# A minibinder against a Ger(x)C family spore germination protein

The target was the Ger(x)C family spore germination C-terminal domain-containing protein from Alkalihalobacillus deserti.

Target sequence: MNDGEIGIELSESKSDIEPKFQDDKLSIKVKITGEADVAEVNTKLNLMSSNVFTELEKKTNNEIKDVVLKVISSAQKEFKSDIFGFGEIVHQKNSKEWAKLKESWRESFPDVPVDVHVDIKIQRTGTISDPFQNELIKE

Starting binder: MSKELDELLKQLLKAGVEYKEKGLSEDDFRKKVREVFKKNKFEKVPKFVADRIADKISQGDGMEFFLVFVELALGFIKIS

Predicted structure:
């Protein structure tokens, strides 16, 4: 049976990794922002509806956040390996604090709190089937 | 999604850790990434996409790693 398929393509993306120090304790904020386009619609969903579009965007951002959190959790808990380079970013952005952390970083990395925020905007006008074109076809 | 995406991401992460810590060649790493997609029933992913993902993992910095996983998450939204 055919489920509705919506093609979403990233047109621009950015990740910002910000170390935070509070009470001499490191935490990391990961902010993922960007823009995505609806590239293909294999469904009868009406993308002109604000409710459908808002829910698609919300679902997309939640799914990305979940993925990123799971990957970070695996690196911290299962592999105990800073393969994302958080230490390098602390070094670049907070060099004096990094000097205090670097000798024990392998031991500290698994316990660093990480907060993830995802804000990808899905553009209404970036589809292969432009909403205005679909509306003209219906009329 | 899912269990299949979770397993894919875990195995990609494991492969990336092995590459960075154990010094696999880039060619061996590409082959390993292709196998991860195949074994986890993502055979429909073209080889050049798997190779692009491998290259981003092996050559990327911290920002590039997160973008890899964002792209994968968006790709599964398209599939489902």
């Amino acid at each position: 049976m055919n489920d509705g398929e919506i093609g979403i393509e990233l047109s621009e993306s950015k990740s910002d990794i910000e170390p935070k120090f509070q009470d001499d304790k490191l935490s990391i904020k990961v902010k993922i922002t960007g823009e995505a386009d609806v590239a293909e619609v294999n469904t009868k969903l009406n993308l002109m509806s604000s409710n459908v579009f808002t829910e698609l965007e919300k679902k997309t951002n939640n799914e990305i956040k979940d993925v990123v959190l799971k990957v970070i959790s695996s690196a911290q808990k299962e592999f105990k390996s800073d393969i994302f380079g958080f230490g390098e970013i602390v070094h670049q952005k907070n060099s004096k604090e990094w000097a205090k952390l670097k000798e024990s970083w392998r031991e500290s990395f698994p316990d660093v709190p990480v907060d993830v925020h995802v804000d990808i905007k899905i553009q209404r006008t970036g589809t292969i089937s432009d909403p205005f074109q679909n509306e003209l076809i219906k009329e | 999604m899912s269990k299949e995406l979770d397993e894919l991401l875990k195995q990609l992460l494991k492969a990336g850790v092995e590459y960075k810590e154990k010094g696999l060649s880039e060619d061996d790493f590409r082959k390993k990434v292709r196998e991860v997609f195949k074994k986890n029933k993502f055979e429909k992913v073209p080889k050049f996409v798997a190779d692009r993902i491998a290259d981003k993992i092996s050559q990327g910095d911290g920002m590039e790693f997160f973008l890899v996983f964002v792209e994968l998450a968006l790709g599964f939204i398209k599939i489902s």

All structures and binding effects described here came from computation, and none from experiment.

## The binder's first and fourth helices

The first candidate, E21→P in the binder's helix 1, was predicted to be harmless. The glutamate had made a hydrogen bond to target S81 and a salt bridge to target R106, whereas proline held no lasting contact. Far away, binder S80 gained a backbone hydrogen bond to target K59. The glutamate's polar links were apparently dispensable, and the starting design remained the incumbent.

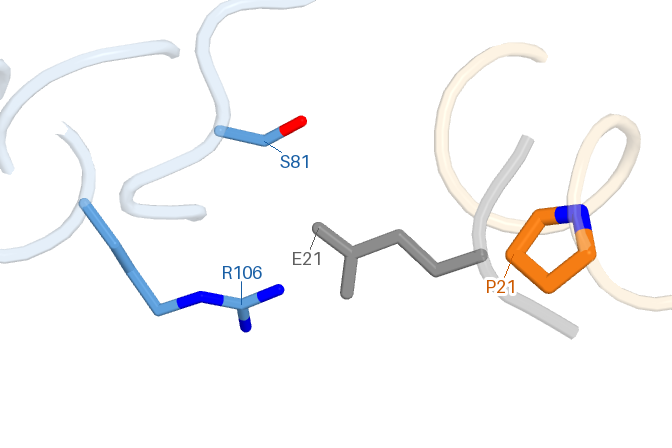
E21→P near target S81 and R106, with the old side chain gray, the new one orange and target residues blue, as in all the close-ups. Each close-up shows one of several predicted models, with close polar atoms joined by dashes; the text goes by what most predictions agree on, which may be fewer bonds.

F65→A/E71→V/L74→P, all in helix 4, left predicted binding about where it was. Alanine gave up the phenylalanine's contact with target I83 and F84, and proline gave up the leucine's with target I8, L10 and I64. Valine, however, rested against target L10, which the glutamate had only grazed. The binder also moved: its F66 lost part of its hydrophobic surroundings, while its M63 reached target I72 and F84 and its L67 reached target I32. This repacking may have offset the losses, but the candidate was not kept.

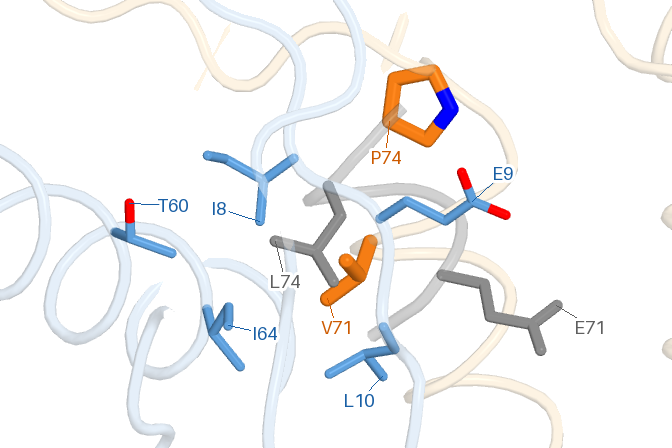
E71→V and L74→P beside target I8, L10, T60 and I64.

## Binder position 63 and target S15

The single replacement M63→K gave a better predicted binder and became the incumbent. Methionine and lysine made the same hydrogen bond to target S15 through their own backbone, so the contacts did not explain the gain. Lysine may have suited a partly exposed position, or the charge of this acidic target, but that was only an inference.

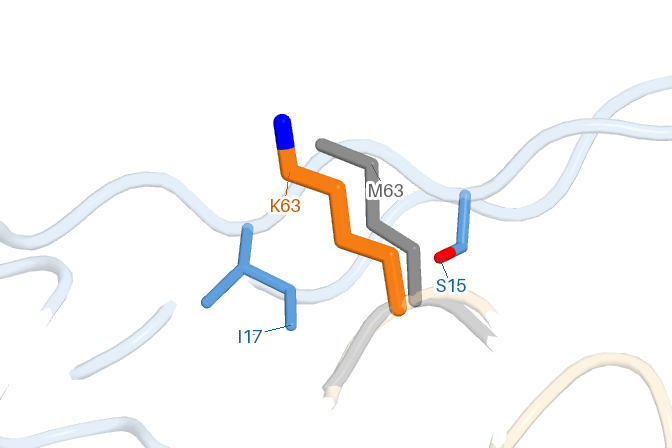
M63→K beside target S15 and I17.

M1→W/D6→R/K63→Q was predicted to be harmful. Tryptophan lay against target E63, where methionine had touched target V67. In helix 1, the aspartate had formed a salt bridge with target K70, and arginine put a positive charge beside that lysine instead. Glutamine at 63 bonded to the backbone of target S15 and leaned on S15 and I17. Charge repulsion was the most obvious suspect, although the candidate also removed the newly adopted lysine, and the effects could not be separated.

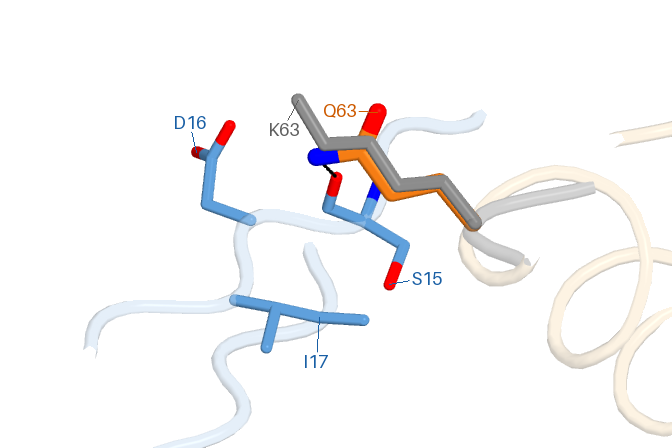
K63→Q with target S15, D16 and I17.

K63→E/F69→G/E71→F was a far poorer predicted binder. No reliable placement on the target emerged, so the new contacts were unknown. In the incumbent, K63 had bonded to target S15, F69 had covered target V71, and E71 had touched target L10. Reversing a charge, putting flexible glycine inside a helix and adding a bulky ring could each have contributed.

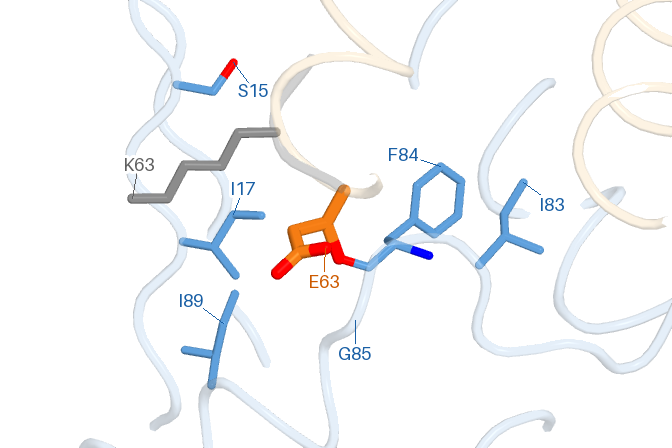
K63→E near target S15, I17, I83 and F84.

## The target's helical face and the neighboring hydrophobic patch

The combination K10→H/L13→W/I77→N made a poorer predicted binder. Histidine only brushed target E78, the lysine's former salt-bridge partner. Tryptophan kept the leucine's contacts with target V71, S74, A75, F79 and I83, added F84 and formed a hydrogen bond to S74. Asparagine replaced the isoleucine's packing against target E63 with a hydrogen bond.

The binder's tail also gained contacts, but its L9, V17 and V70 lost their hold on target V67, I83 and I32, respectively. Perhaps the large indole wedged the surfaces apart, though it was never tried alone.

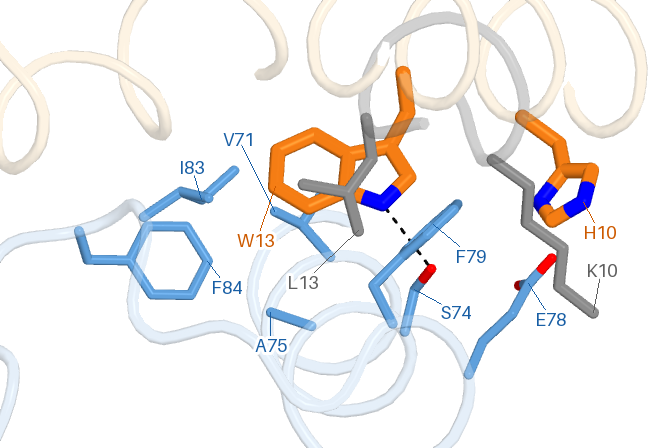
L13→W and K10→H against target V71, S74, A75, E78, F79, I83 and F84.

M1→R/F66→Y/A73→F was predicted to be harmful. Arginine lost the methionine's contact with target V67, while phenylalanine at 73 kept that same partner and extended to target E63. Binder F66 had sat in a pocket formed by target I17, V30, V68, I72, F84 and F86. Tyrosine formed a hydrogen bond to target S15 and touched I32, but left V68, I72 and F86. Its hydroxyl may have drawn the ring away from that oily pocket, although extra bulk at 73 could also have disturbed the fit.

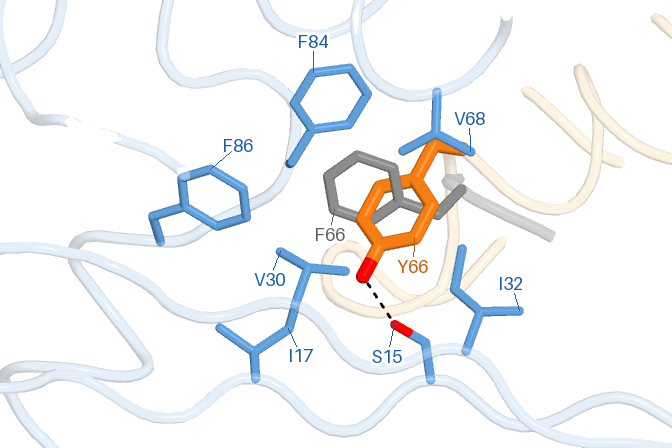
F66→Y among target S15, I17, V30, I32, V68, F84 and F86.

With L74→M, predicted binding was essentially unchanged. Methionine preserved the leucine's contacts with target I8, L10 and I64 and also reached T60 and I120. A flexible hydrophobic chain fitted this patch, but the wider reach brought no advantage. Together with the earlier proline, this suggested a forgiving position, and leucine stayed.

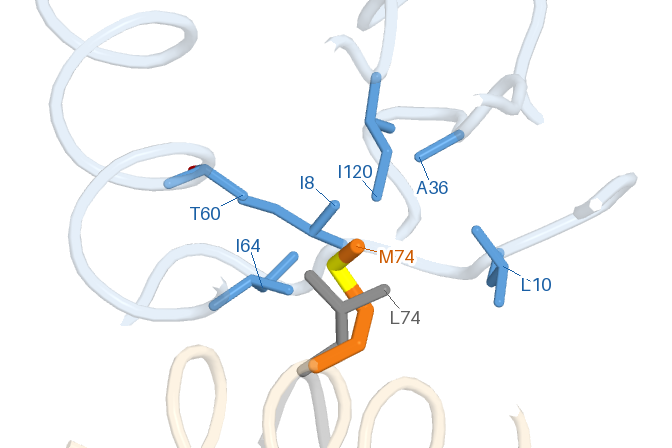
L74→M with target I8, L10, A36, T60, I64 and I120.

K10→L was predicted to be harmless and was not adopted. The salt bridge to target E78 disappeared and leucine merely skimmed target S74, while binder G62 gained a main-chain hydrogen bond to target F84. Exposed ion pairs often contribute little because water competes for both partners, which may have been the case here.

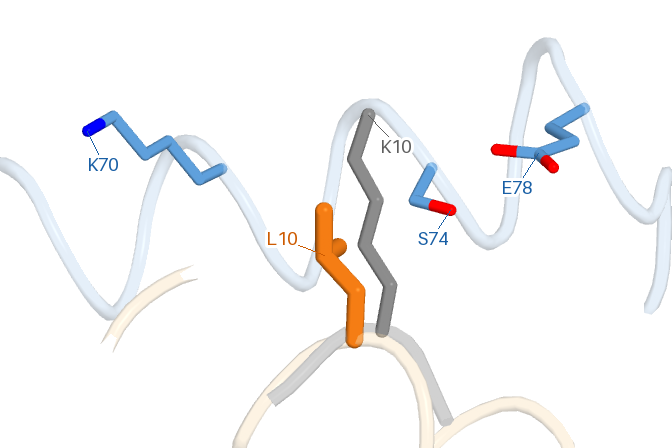
K10→L near target K70, S74 and E78.

## The target's strand at S13 to S15, and the rim

L67→Q, in helix 4, was predicted to be helpful and joined K63 in the incumbent. Leucine had simply rested against target S13, a hydrophobic group on a polar surface. Glutamine formed hydrogen bonds to the backbone of S13 and to the serines at target positions 13 and 15. Its amide, both donor and acceptor, probably satisfied polar groups that leucine could only cover. Packing adjusted too: binder L13 traded target I83 for F84, binder F69 reached F84, and binder L9 left target V67.

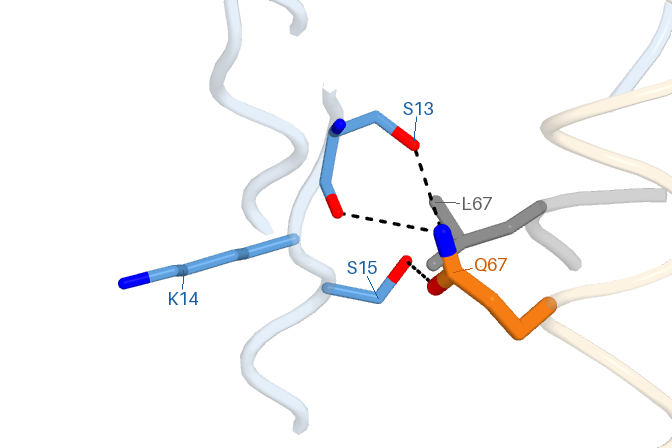
L67→Q alongside target S13, K14 and S15.

At the binder's C-terminus, S80→K made no real difference to the prediction. Serine had only fleeting contact with target G4 and E5, and lysine was just as loosely associated with those residues and K59. No salt bridge to E5 formed, as might be expected of a mobile chain end, and serine was retained.

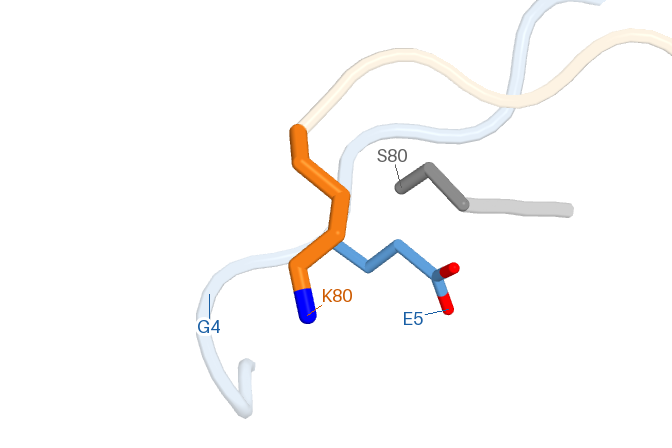
S80→K near target G4 and E5, with the old binder superimposed on the new pose.

The helix 1 candidate K10→N/K14→S/E21→S was predicted to be harmless. Asparagine exchanged the salt bridge to target E78 for hydrogen bonds to S74 and E78. Serine at 14 still touched target F79, as the lysine had. Serine at 21 let go of target S81, which binder V17 now contacted. These rim positions appeared tolerant, consistent with the earlier single replacements at 10 and 21, and the incumbent stood.

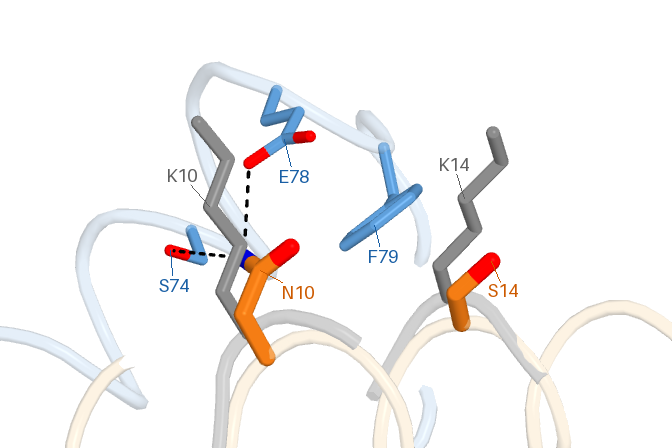
K10→N and K14→S facing target S74, E78 and F79.

Q67→Y produced a poorer predicted binder. Tyrosine lay along target K14 and S15 and bonded to the backbone of S15, but the glutamine's hydrogen bonds to target S13 were gone. Binder L13 also slipped from target F84 back to I83. Hydrogen-bonding ability alone was evidently insufficient: the strand seemed to favor a slim amide able to engage both serines, which neither leucine nor tyrosine did.

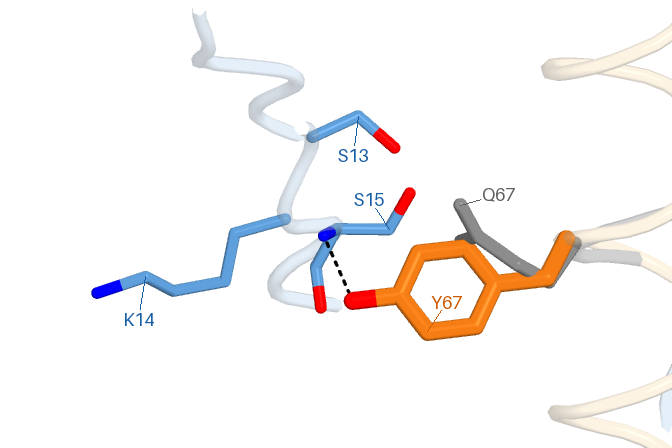
Q67→Y alongside target S13, K14 and S15.

## The nonpolar center and the end of helix 4

L9→K/L13→K/E71→T was predicted to be very harmful, and the binder found no dependable position on the target. In the incumbent, L9 had covered target V71, L13 had nestled among target S74, A75, F79 and F84, and E71 had touched target L10. Burying lysines on this largely nonpolar face would mean stripping water from their charges, a plausible cause of the loss. Valine had been tolerated at 71 in another combination, but the threonine's share remained unknown.

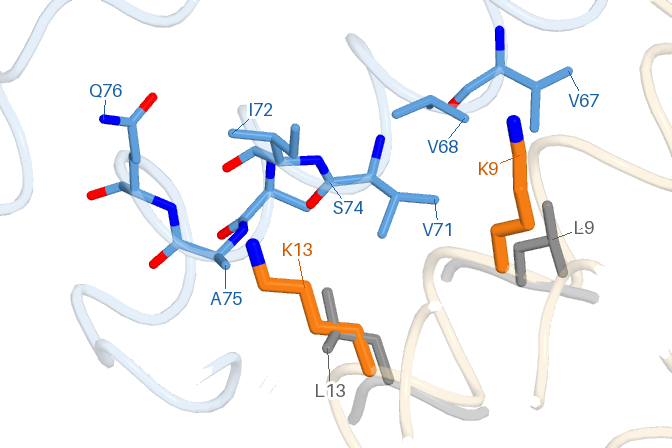
L13→K and L9→K near target V67, V68, V71, I72, S74 and A75, with the variant superimposed on the earlier design's pose.

V17→I/F69→L/K78→I was a better predicted binder, and all three replacements passed into the incumbent. Isoleucine at 17 kept the valine's contacts with target F79 and I83 and added S81. Leucine at 69 retained target F84 but gave up V71. Position 78 stayed marginal, with lysine skimming target I6 and G7 and isoleucine skimming target A36, V38 and T60.

The binder settled differently, bringing its L5 onto target V67, its K10 onto F79 and its E21 onto I83, while its A73 left V67. Closer seating of helix 1 may have accounted for the gain, but no single replacement could be credited.

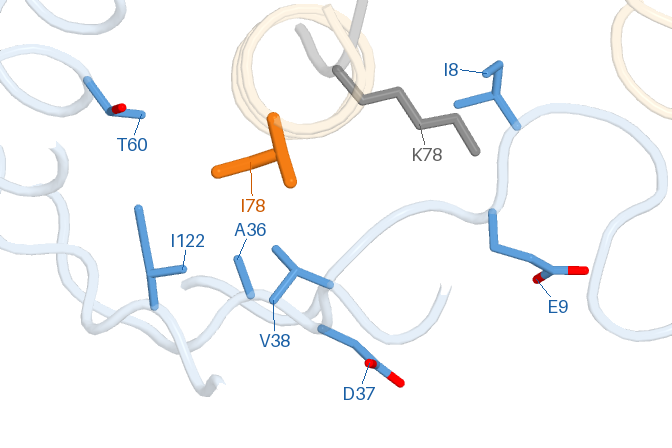
K78→I near target I8, A36, V38 and T60.

The candidate L9→I/Q67→G/I77→Y was a much poorer predicted binder. Isoleucine at 9 only grazed target V67 and V71, where leucine had sat firmly against V71. Glycine erased the hydrogen bonds to target S13 and S15. Tyrosine at 77 spread over target K59, T60 and E63 but lost the isoleucine's contact with I64. As the binder moved, its L5, L13 and E21 parted from target V67, F84 and I83, respectively. Losing the amide probably mattered, given the single replacements at 67, though the other changes could have compounded it.

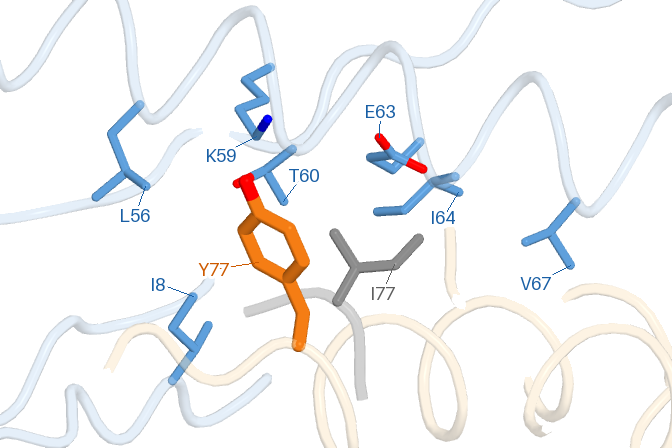
I77→Y among target L56, K59, T60, E63, I64 and V67.

V70→A, in the middle of helix 4, was predicted to be harmful. Alanine still touched target I32, as valine had, but the binder shifted. Its L13 moved from target F84 toward V71 and I83, its E21 lost target I83, and its F66 lost target S15. The valine's branched side chain probably filled space that helped set the register of both helices.

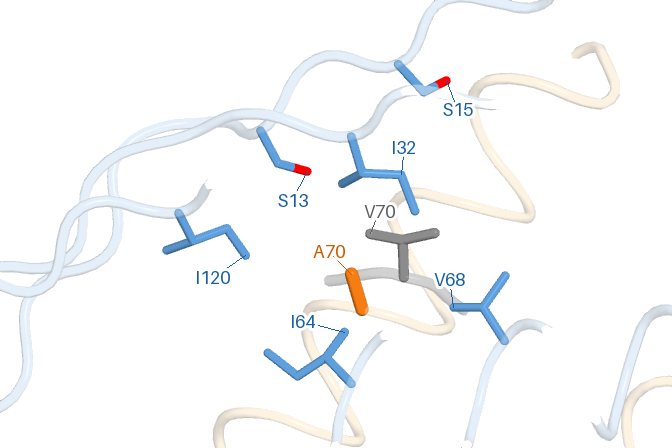
V70→A among target S13, S15, I32, I64, V68 and I120.

## The interface as a whole

The best design carried V17→I/M63→K/L67→Q/F69→L/K78→I. It was a far better predicted binder than the start, with a confidently modelled interface.

Final binder: MSKELDELLKQLLKAGIEYKEKGLSEDDFRKKVREVFKKNKFEKVPKFVADRIADKISQGDGKEFFQVLVELALGFIIIS

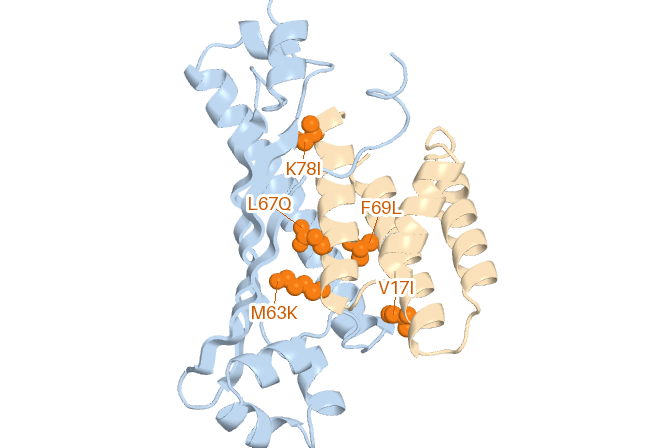
The final complex, with the target pale blue, the binder pale orange and the side chains that differ from the start as orange spheres.

The predictions favored a closely fitted hydrophobic center shared between two binder helices. In helix 1, L9, L13 and I17 covered target V71, A75, F79, I83 and F84. In helix 4, F66 occupied the pocket of target V30, V68, I72 and F84, with F65 and L69 also against F84 and V70 against I32. These positions seemed to want nonpolar side chains of moderate size, with an unmodified phenyl ring at 66, although 65 accepted alanine in one combination.

Beside that center, single replacements supported glutamine at binder position 67, bonded to target S13 and S15, along with lysine at 63 and valine rather than alanine at 70. Aspartate at 6 complemented target K70, though its value was never isolated. Binder positions 10, 14, 21, 74 and 80 allowed more latitude.

The predictions argued against an aromatic ring at 67 or a smaller residue at 70. Less certainly, because these came in combinations, they disfavored charges at 9 and 13, a positive residue facing target K70, glycine in helix 4, and extra bulk at 13, 73 or 77.